Student: Which surface of the target does this antibody Fv cover?

Tutor: It covers mostly beta strands, with an exposed tryptophan and an adjoining loop, on a bacterial DUF6504 domain-containing protein. Every structure and outcome here is a computed view of that interface, not a laboratory measurement.

Student: The target sequence is MYQDMDEPVEVVALFEKHKMKPVRFRWNGRIYKISEVTGDWLTDIGNYKIHHYAVVDSSSNFFQLTYDERQTIWIISKIWVE

The starting antibody is VH: EVQLQQSGPELVQPGASVKISCKTSGYDINDHSMHWVKQSHGKSLEWIGGIYPKAGKASYKQSFKDKATLTVDKSSSTAYMELNSLTSEDSAVYYCATYKFKYWGQGTLVTVSA VL: DILLTQSPAILSVSPGERVSFSCRASQSVEGALHWFQQRINGSPRLLIEYASTSASGIPSRFSGSGSGTDFTLTINSVESEDIADYYCQQIAMHPPTFGSGTKLEIK

Backbone model:
């Protein structure tokens, strides 16, 4: 089941070929290693973009992370709990 | 260039098991999750589960947790789905799909005789 | 799980007509919605990814729009080869789910 979140997270992102993808994040004192980005899409808020990443970590936990271009912050927005 | 070739049709008795293969070519099977989808006759597509090679685990739709088992043999670039305890409700076409559902196998018809 | 409801179940149109397929999500999937075509005896074929981006090799007559909960696939001028079932899919929230489908018939 999914739980809605709205918490800042610390993210290590890789910039390659003019594209950004998250590769690790820290949340609640724990580091999560991303094994696959299963989807990535954009939404608009006003004049800027919010980047969405559906990800799975190295333990098969599923998360949604978002990056707010204007505020330059990463948010964990959803967590799937088995 | 990416191709998914599934094993051929199966006609099986109730209570038996079947193991469907999905052989990949044109990409590294470790780079993208493999998904399995059921389509019963005249019905929509239903996600069964996905296997995430770098995480080494599968995730299943709740209704399939006791029905399906997903594995990958990296040396042969082949994904497998085993369906156990077959009933007539398991008669369907089963697809494998990868690369965020961009590439699909040709489907494997499973018919469970009453 | 996210429920995707497609309407209508069947569309029957003449060649050259414009047709639209509707997909409604039970909760917001933002822009993470894909469209597939499935011809009789065929595998699903990706048409539109992320609501509005055409997949490689897809004829320009196919387009997608929408965000949040309401999405539309449009064929501007239907051709006889477009006879198929059409499905939406969301990938925003695990597990991925598919819509109920819309059958396109050509008169």
């Amino acid at each position: 089941m999914y739980q809605d979140m709205d918490e800042p997270v610390e993210v290590v992102a890789l910039f390659e070929k003019h594209k950004m993808k998250p590769v690790r994040f820290r949340w609640n004192g724990r580091i999560y290693k991303i094994s696959e980005v299963t989807g990535d899409w954009l939404t608009d808020i006003g004049n800027y973009k919010i980047h969405h990443y559906a990800v799975v970590d190295s333990s098969s936990n599923f998360f949604q992370l978002t990056y707010d271009e204007r505020q330059t912050i990463w948010i964990i927005s959803k967590i799937w709990v088995e | 260039e990416v191709q998914l070739q599934q094993s051929g049709p199966e006609l099986v008795q109730p209570g038996a098991s079947v193991k469907i293969s999905c052989k990949t070519s044109g990409y590294d099977i470790n780079d993208h999750s493999m998904h399995w989808v059921k389509q019963s006759h005249g019905k929509s597509l239903e996600w069964i589960g996905g296997i995430y090679p770098k995480a080494g685990k599968a995730s299943y739709k709740q209704s399939f947790k006791d029905k399906a088992t997903l594995t990958v043999d990296k040396s042969s670039s082949t994904a497998y789905m085993e369906l156990n305890s077959l009933t007539s409700e398991d008669s369907a076409v089963y697809y494998c799909a990868t690369y965020k559902f961009k590439y699909w196998g040709q489907g494997t018809l499973v018919t469970v005789s009453a | 799980d996210i429920l995707l409801t497609q309407s209508p179940a069947i569309l029957s149109v003449s060649p050259g007509e414009r047709v639209s397929f509707s997909c409604r999500a039970s909760q917001s999937v933002e822009g993470a919605l894909h469209w597939f075509q499935q011809r009789i005896n065929g595998s699903p074929r990706l048409l539109i990814e992320y609501a509005s981006t055409s997949a490689s090799g897809i004829p320009s007559r196919f387009s997608g729009s929408g965000s949040g909960t309401d999405f539309t696939l449009t064929i501007n001028s239907v051709e006889s080869e477009d006879i198929a079932d059409y499905y939406c899919q969301q990938i925003a929230m695990h597990p991925p789910t598919f819509g109920s489908g819309t059958k396109l018939e050509i008169k």

Numbering is sequential along each chain. I claim that heavy-chain S33K with light-chain Y50D binds about as well as this parent sequence. True or false?

Tutor: False; predicted binding is far worse. Heavy-chain S33 hydrogen-bonds to target E36, while light-chain Y50 lies against target G39, D40 and W41 and bonds to the D40 backbone. The variant has no reliable pose. Aspartate may be repelled by target D40, but either mutation could be responsible.

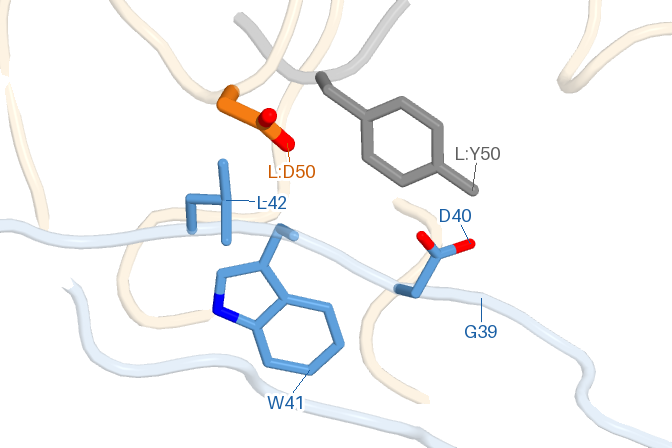
Light-chain Y50D beside target G39 to L42, with the old side chain gray, the new one orange and target residues blue. In every panel, a dashed line is a polar contact in that particular model; the text follows the consensus of the predictions, so the two can differ.

Student: Do light-chain E30T and A32W improve, impair or maintain binding?

Tutor: They likely impair it severely. Both original residues touch target W41, and light-chain E30 also reaches target T43 and H52. The design cannot be placed with confidence; perhaps threonine falls short, or the bulky tryptophan crowds W41.

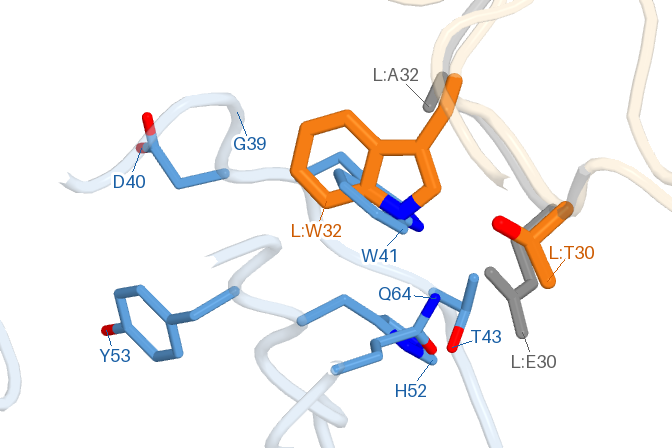
Light-chain E30T and A32W, overlaid on the parent pose, near target W41, T43 and H52.

Student: Are light-chain A32V and H94L favourable or unfavourable?

Tutor: Strongly unfavourable, by prediction. Light-chain A32 rests on target W41, and light-chain H94 sits among target Y2, F62 and W80. No dependable complex emerges. Branched side chains may fit these aromatics less well than a small methyl and a flat ring.

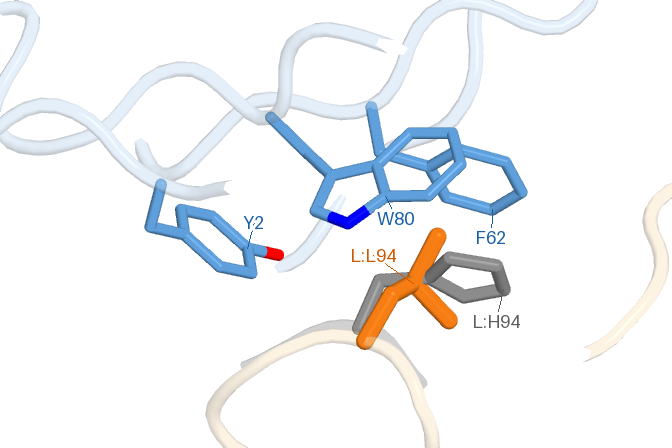
Light-chain H94L, overlaid on the parent pose, near target Y2, F62 and W80.

Student: What happens to affinity with heavy-chain K100N and light-chain Y50F?

Tutor: Predicted affinity falls sharply, and the pose becomes uncertain. Heavy-chain K100 bonds to the target V37 backbone and forms a salt bridge with target D40. Asparagine lacks its reach and charge, while phenylalanine lacks the hydroxyl that bonds to the D40 backbone. Either loss could matter.

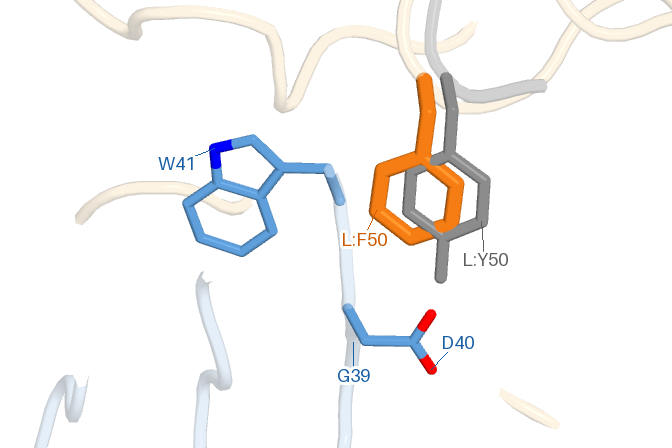
Light-chain Y50F beside target G39, D40 and W41.

Student: Does heavy-chain S59T with light-chain Y50F weaken or strengthen binding?

Tutor: It greatly weakens modelled binding, leaving no settled pose. Heavy-chain S59 touches target F62, where an extra methyl might fit poorly. The recurrence of Y50F, however, casts suspicion on the missing hydroxyl.

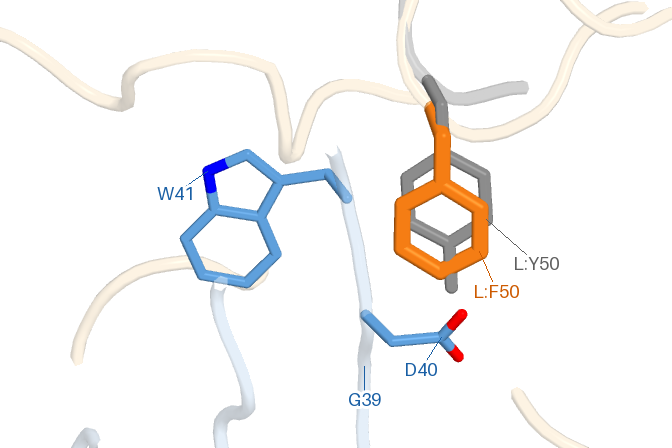
Light-chain Y50F against target G39 to W41.

Student: How do light-chain E30D and A92P compare with the parent sequence?

Tutor: They probably underperform it. The shorter aspartate keeps target W41 and T43 but loses H52. Proline retains alanine's contacts with target W41 and Q64 and adds a backbone bond to target Y2. Nearby, light-chain I91 leaves W41, and light-chain H94 loses its bond to Y2. These losses may outweigh the gain.

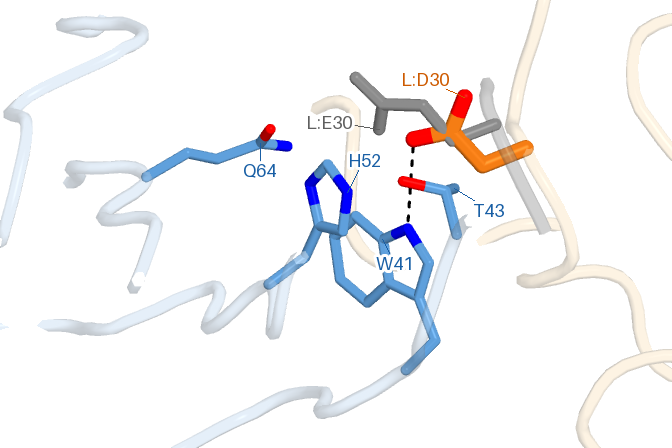
Light-chain E30D near target W41, T43 and H52.

Student: I claim that heavy-chain K54S with light-chain G31Q binds about as well as the parent sequence. True or false?

Tutor: False; it is predicted to bind better, and becomes the parent sequence. Heavy-chain position 54 only grazes target S35 with either residue. Light-chain G31 hardly reaches target W41, whereas glutamine lies against it. That added packing is a plausible cause, though the mutations are not separated.

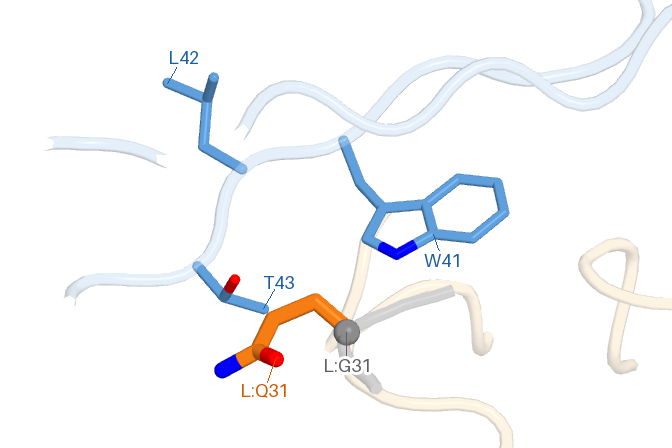
Light-chain G31Q near target W41, L42 and T43.

Student: What is your estimate for heavy-chain S33G with light-chain M93S?

Tutor: It likely improves binding greatly, and both mutations join the parent sequence. Glycine gives up serine's side-chain bond to target E36 but keeps the backbone one. Light-chain position 93 exchanges target Y2 and K78 for W80. The backbones of heavy-chain P53, G56 and K57 gain hydrogen bonds to target S35, S58 and S60, respectively. Smaller side chains may let the loops settle closer, even though heavy-chain K100 loses its salt bridge and light-chain H94 leaves target Y2.

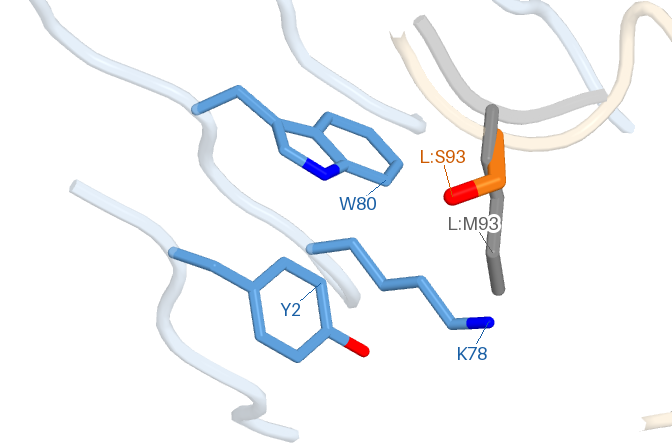
Light-chain M93S near target Y2, K78 and W80.

Student: Is heavy-chain H32G with light-chain H94V favourable or unfavourable?

Tutor: Very unfavourable in the prediction, with no trustworthy pose. Heavy-chain H32 only brushes target E36, but light-chain H94 nestles against target F62 and W80. Together with the H94L design, this suggests that the ring matters, although glycine could also loosen the heavy-chain loop.

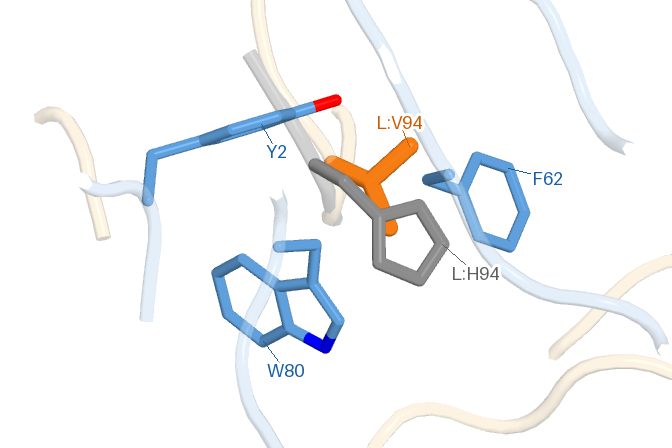
Light-chain H94V near target Y2, F62 and W80.

Student: What happens to affinity with heavy-chain A58L and light-chain Y50F?

Tutor: Computed affinity drops steeply. Heavy-chain A58 scarcely meets target S60 and E82, and without a reliable pose, leucine's effect is unclear. The hydroxyl that bonds to target D40 is again absent.

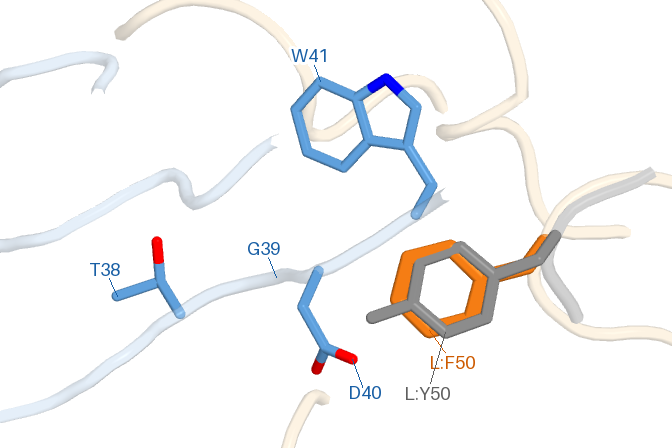
Light-chain Y50F, overlaid on the parent pose, beside target T38 to W41.

Student: Do heavy-chain P53E and A55S weaken or strengthen binding?

Tutor: They weaken predicted binding greatly. Glutamate loses proline's backbone bond to target S35, and serine only skims target S58, where alanine sits snugly. Heavy-chain G56 and K100 lose their bonds to target S58 and V37. The K100 salt bridge returns and light-chain S93 meets target Y2, apparently without compensating. Proline's rigidity may help shape this loop.

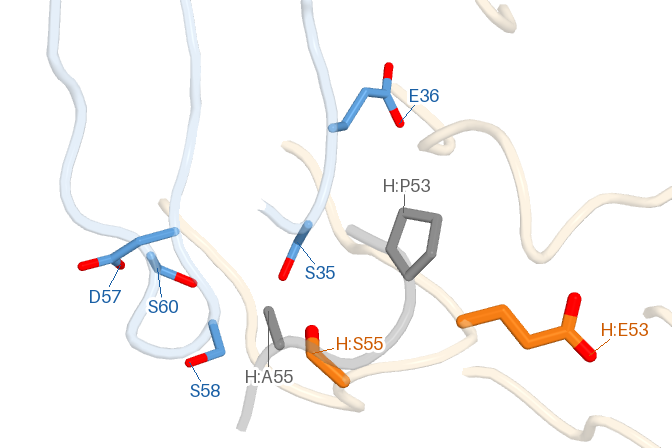
Heavy-chain P53E and A55S near target S35, E36 and S58.

Student: How do light-chain Y50L and A92K compare with the parent sequence?

Tutor: They probably fall far short of it. Both original residues border target W41. Leucine lacks tyrosine's ring and hydroxyl, and lysine puts a long, charged chain in place of a methyl. Either could disturb the fit, but the new contacts are unresolved.

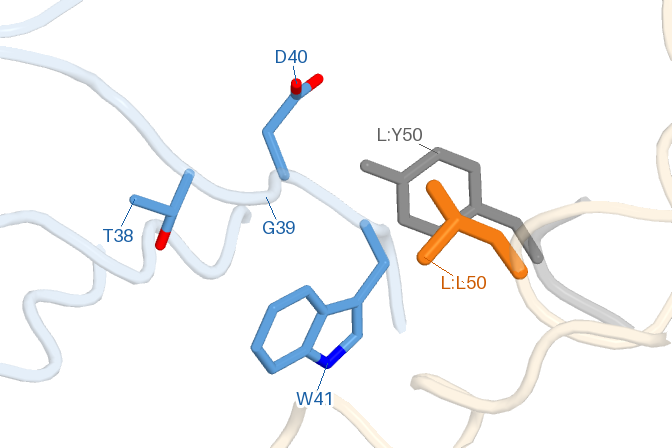
Light-chain Y50L, overlaid on the parent pose, beside target T38 to W41.

Student: I claim that heavy-chain A55L with light-chain Y50L matches the parent sequence. True or false?

Tutor: False; expected binding is far worse, with no clear docking arrangement. Leucine may be too large for alanine's place against target S58, but losing the tyrosine's hold on target D40 and W41 could be enough.

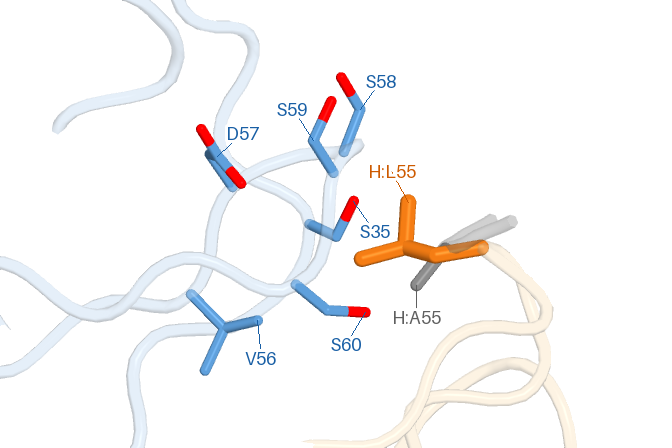
Heavy-chain A55L near target S35 and V56 to S60.

Student: Would heavy-chain S59R with light-chain Y50D improve, impair or maintain binding?

Tutor: It likely impairs it badly. Heavy-chain S59 now bonds to target E82 as well as touching F62. Arginine might pair with that glutamate, but no credible pose supports this, and aspartate again replaces tyrosine beside the acidic target D40.

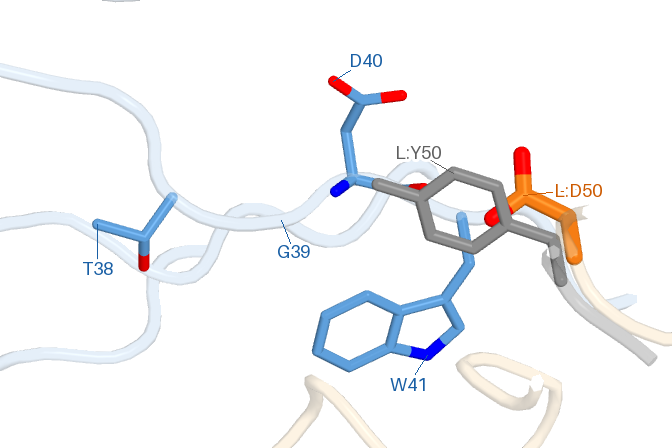
Light-chain Y50D beside target T38 to W41.

Student: Are heavy-chain G56Q and K57R favourable or unfavourable?

Tutor: Neither; they look neutral in the prediction, so the parent sequence stays. The bonds to target S58 and S60 persist, presumably because they use the antibody's backbone. Arginine adds packing and a hydrogen bond at target S59, perhaps offset by heavy-chain A55 leaving target S58.

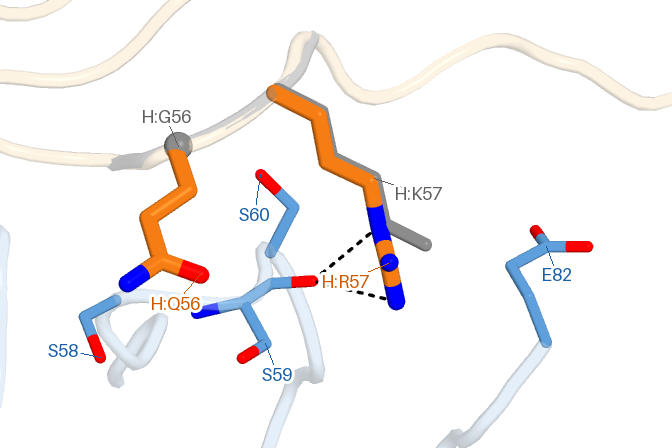
Heavy-chain G56Q and K57R near target S58, S59, S60 and E82.

Student: What happens to affinity with heavy-chain A55S and light-chain E30D?

Tutor: Predicted affinity falls. Serine still rests on target S58, but aspartate again misses target H52, which glutamate hydrogen-bonds. Heavy-chain P53 and G56 also lose their backbone bonds, and light-chain Q31 leaves target W41. Both E30D designs suggest that charge cannot substitute for reach.

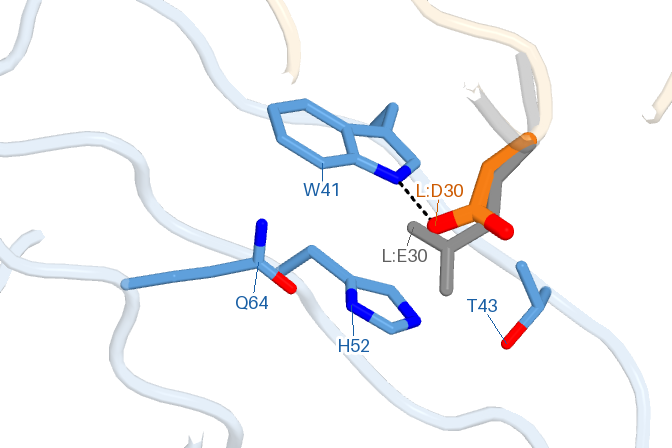
Light-chain E30D beside target W41, T43 and H52.

Student: Which design is best overall?

Tutor: The one carrying heavy-chain S33G and K54S with light-chain G31Q and M93S. It has a confidently modelled interface and is predicted to bind far better than the start. Its sequence is VH: EVQLQQSGPELVQPGASVKISCKTSGYDINDHGMHWVKQSHGKSLEWIGGIYPSAGKASYKQSFKDKATLTVDKSSSTAYMELNSLTSEDSAVYYCATYKFKYWGQGTLVTVSA VL: DILLTQSPAILSVSPGERVSFSCRASQSVEQALHWFQQRINGSPRLLIEYASTSASGIPSRFSGSGSGTDFTLTINSVESEDIADYYCQQIASHPPTFGSGTKLEIK

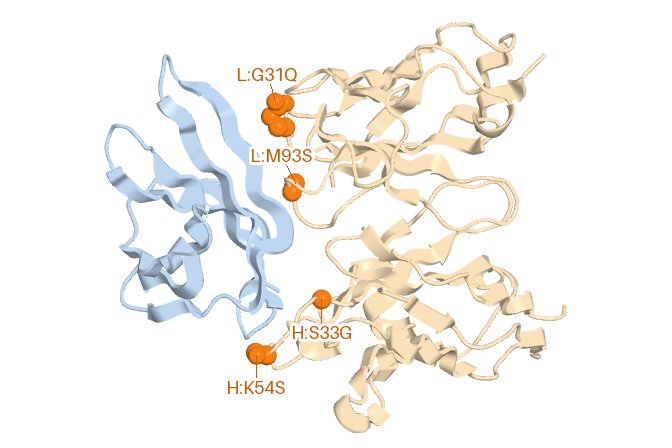
The final complex, with the target pale blue, the antibody pale orange and the mutated side chains as orange spheres.

Student: What does this target want from a binder?

Tutor: The predictions favour surrounding target W41 with light-chain side chains: glutamate at 30, long enough to reach target H52, glutamine at 31, small alanines at 32 and 92, isoleucine at 91, and tyrosine at 50, whose hydroxyl meets the target D40 backbone. Light-chain S93 and the ring of H94 suit target W80.

On the heavy chain, they favour Y52 against target V56 and F62, K100 reaching the target V37 backbone, and compact G33, P53 and A55, which appear to permit backbone bonds around target S35 and S58. Heavy-chain positions 56 and 57 tolerate glutamine and arginine, and the salt bridge to target D40 looks dispensable.

Because the mutations come in pairs, individual preferences remain inferences. Still, the predictions argue against replacing light-chain Y50, even with phenylalanine, shortening light-chain E30, making light-chain H94 aliphatic, or enlarging the alanines beside target W41.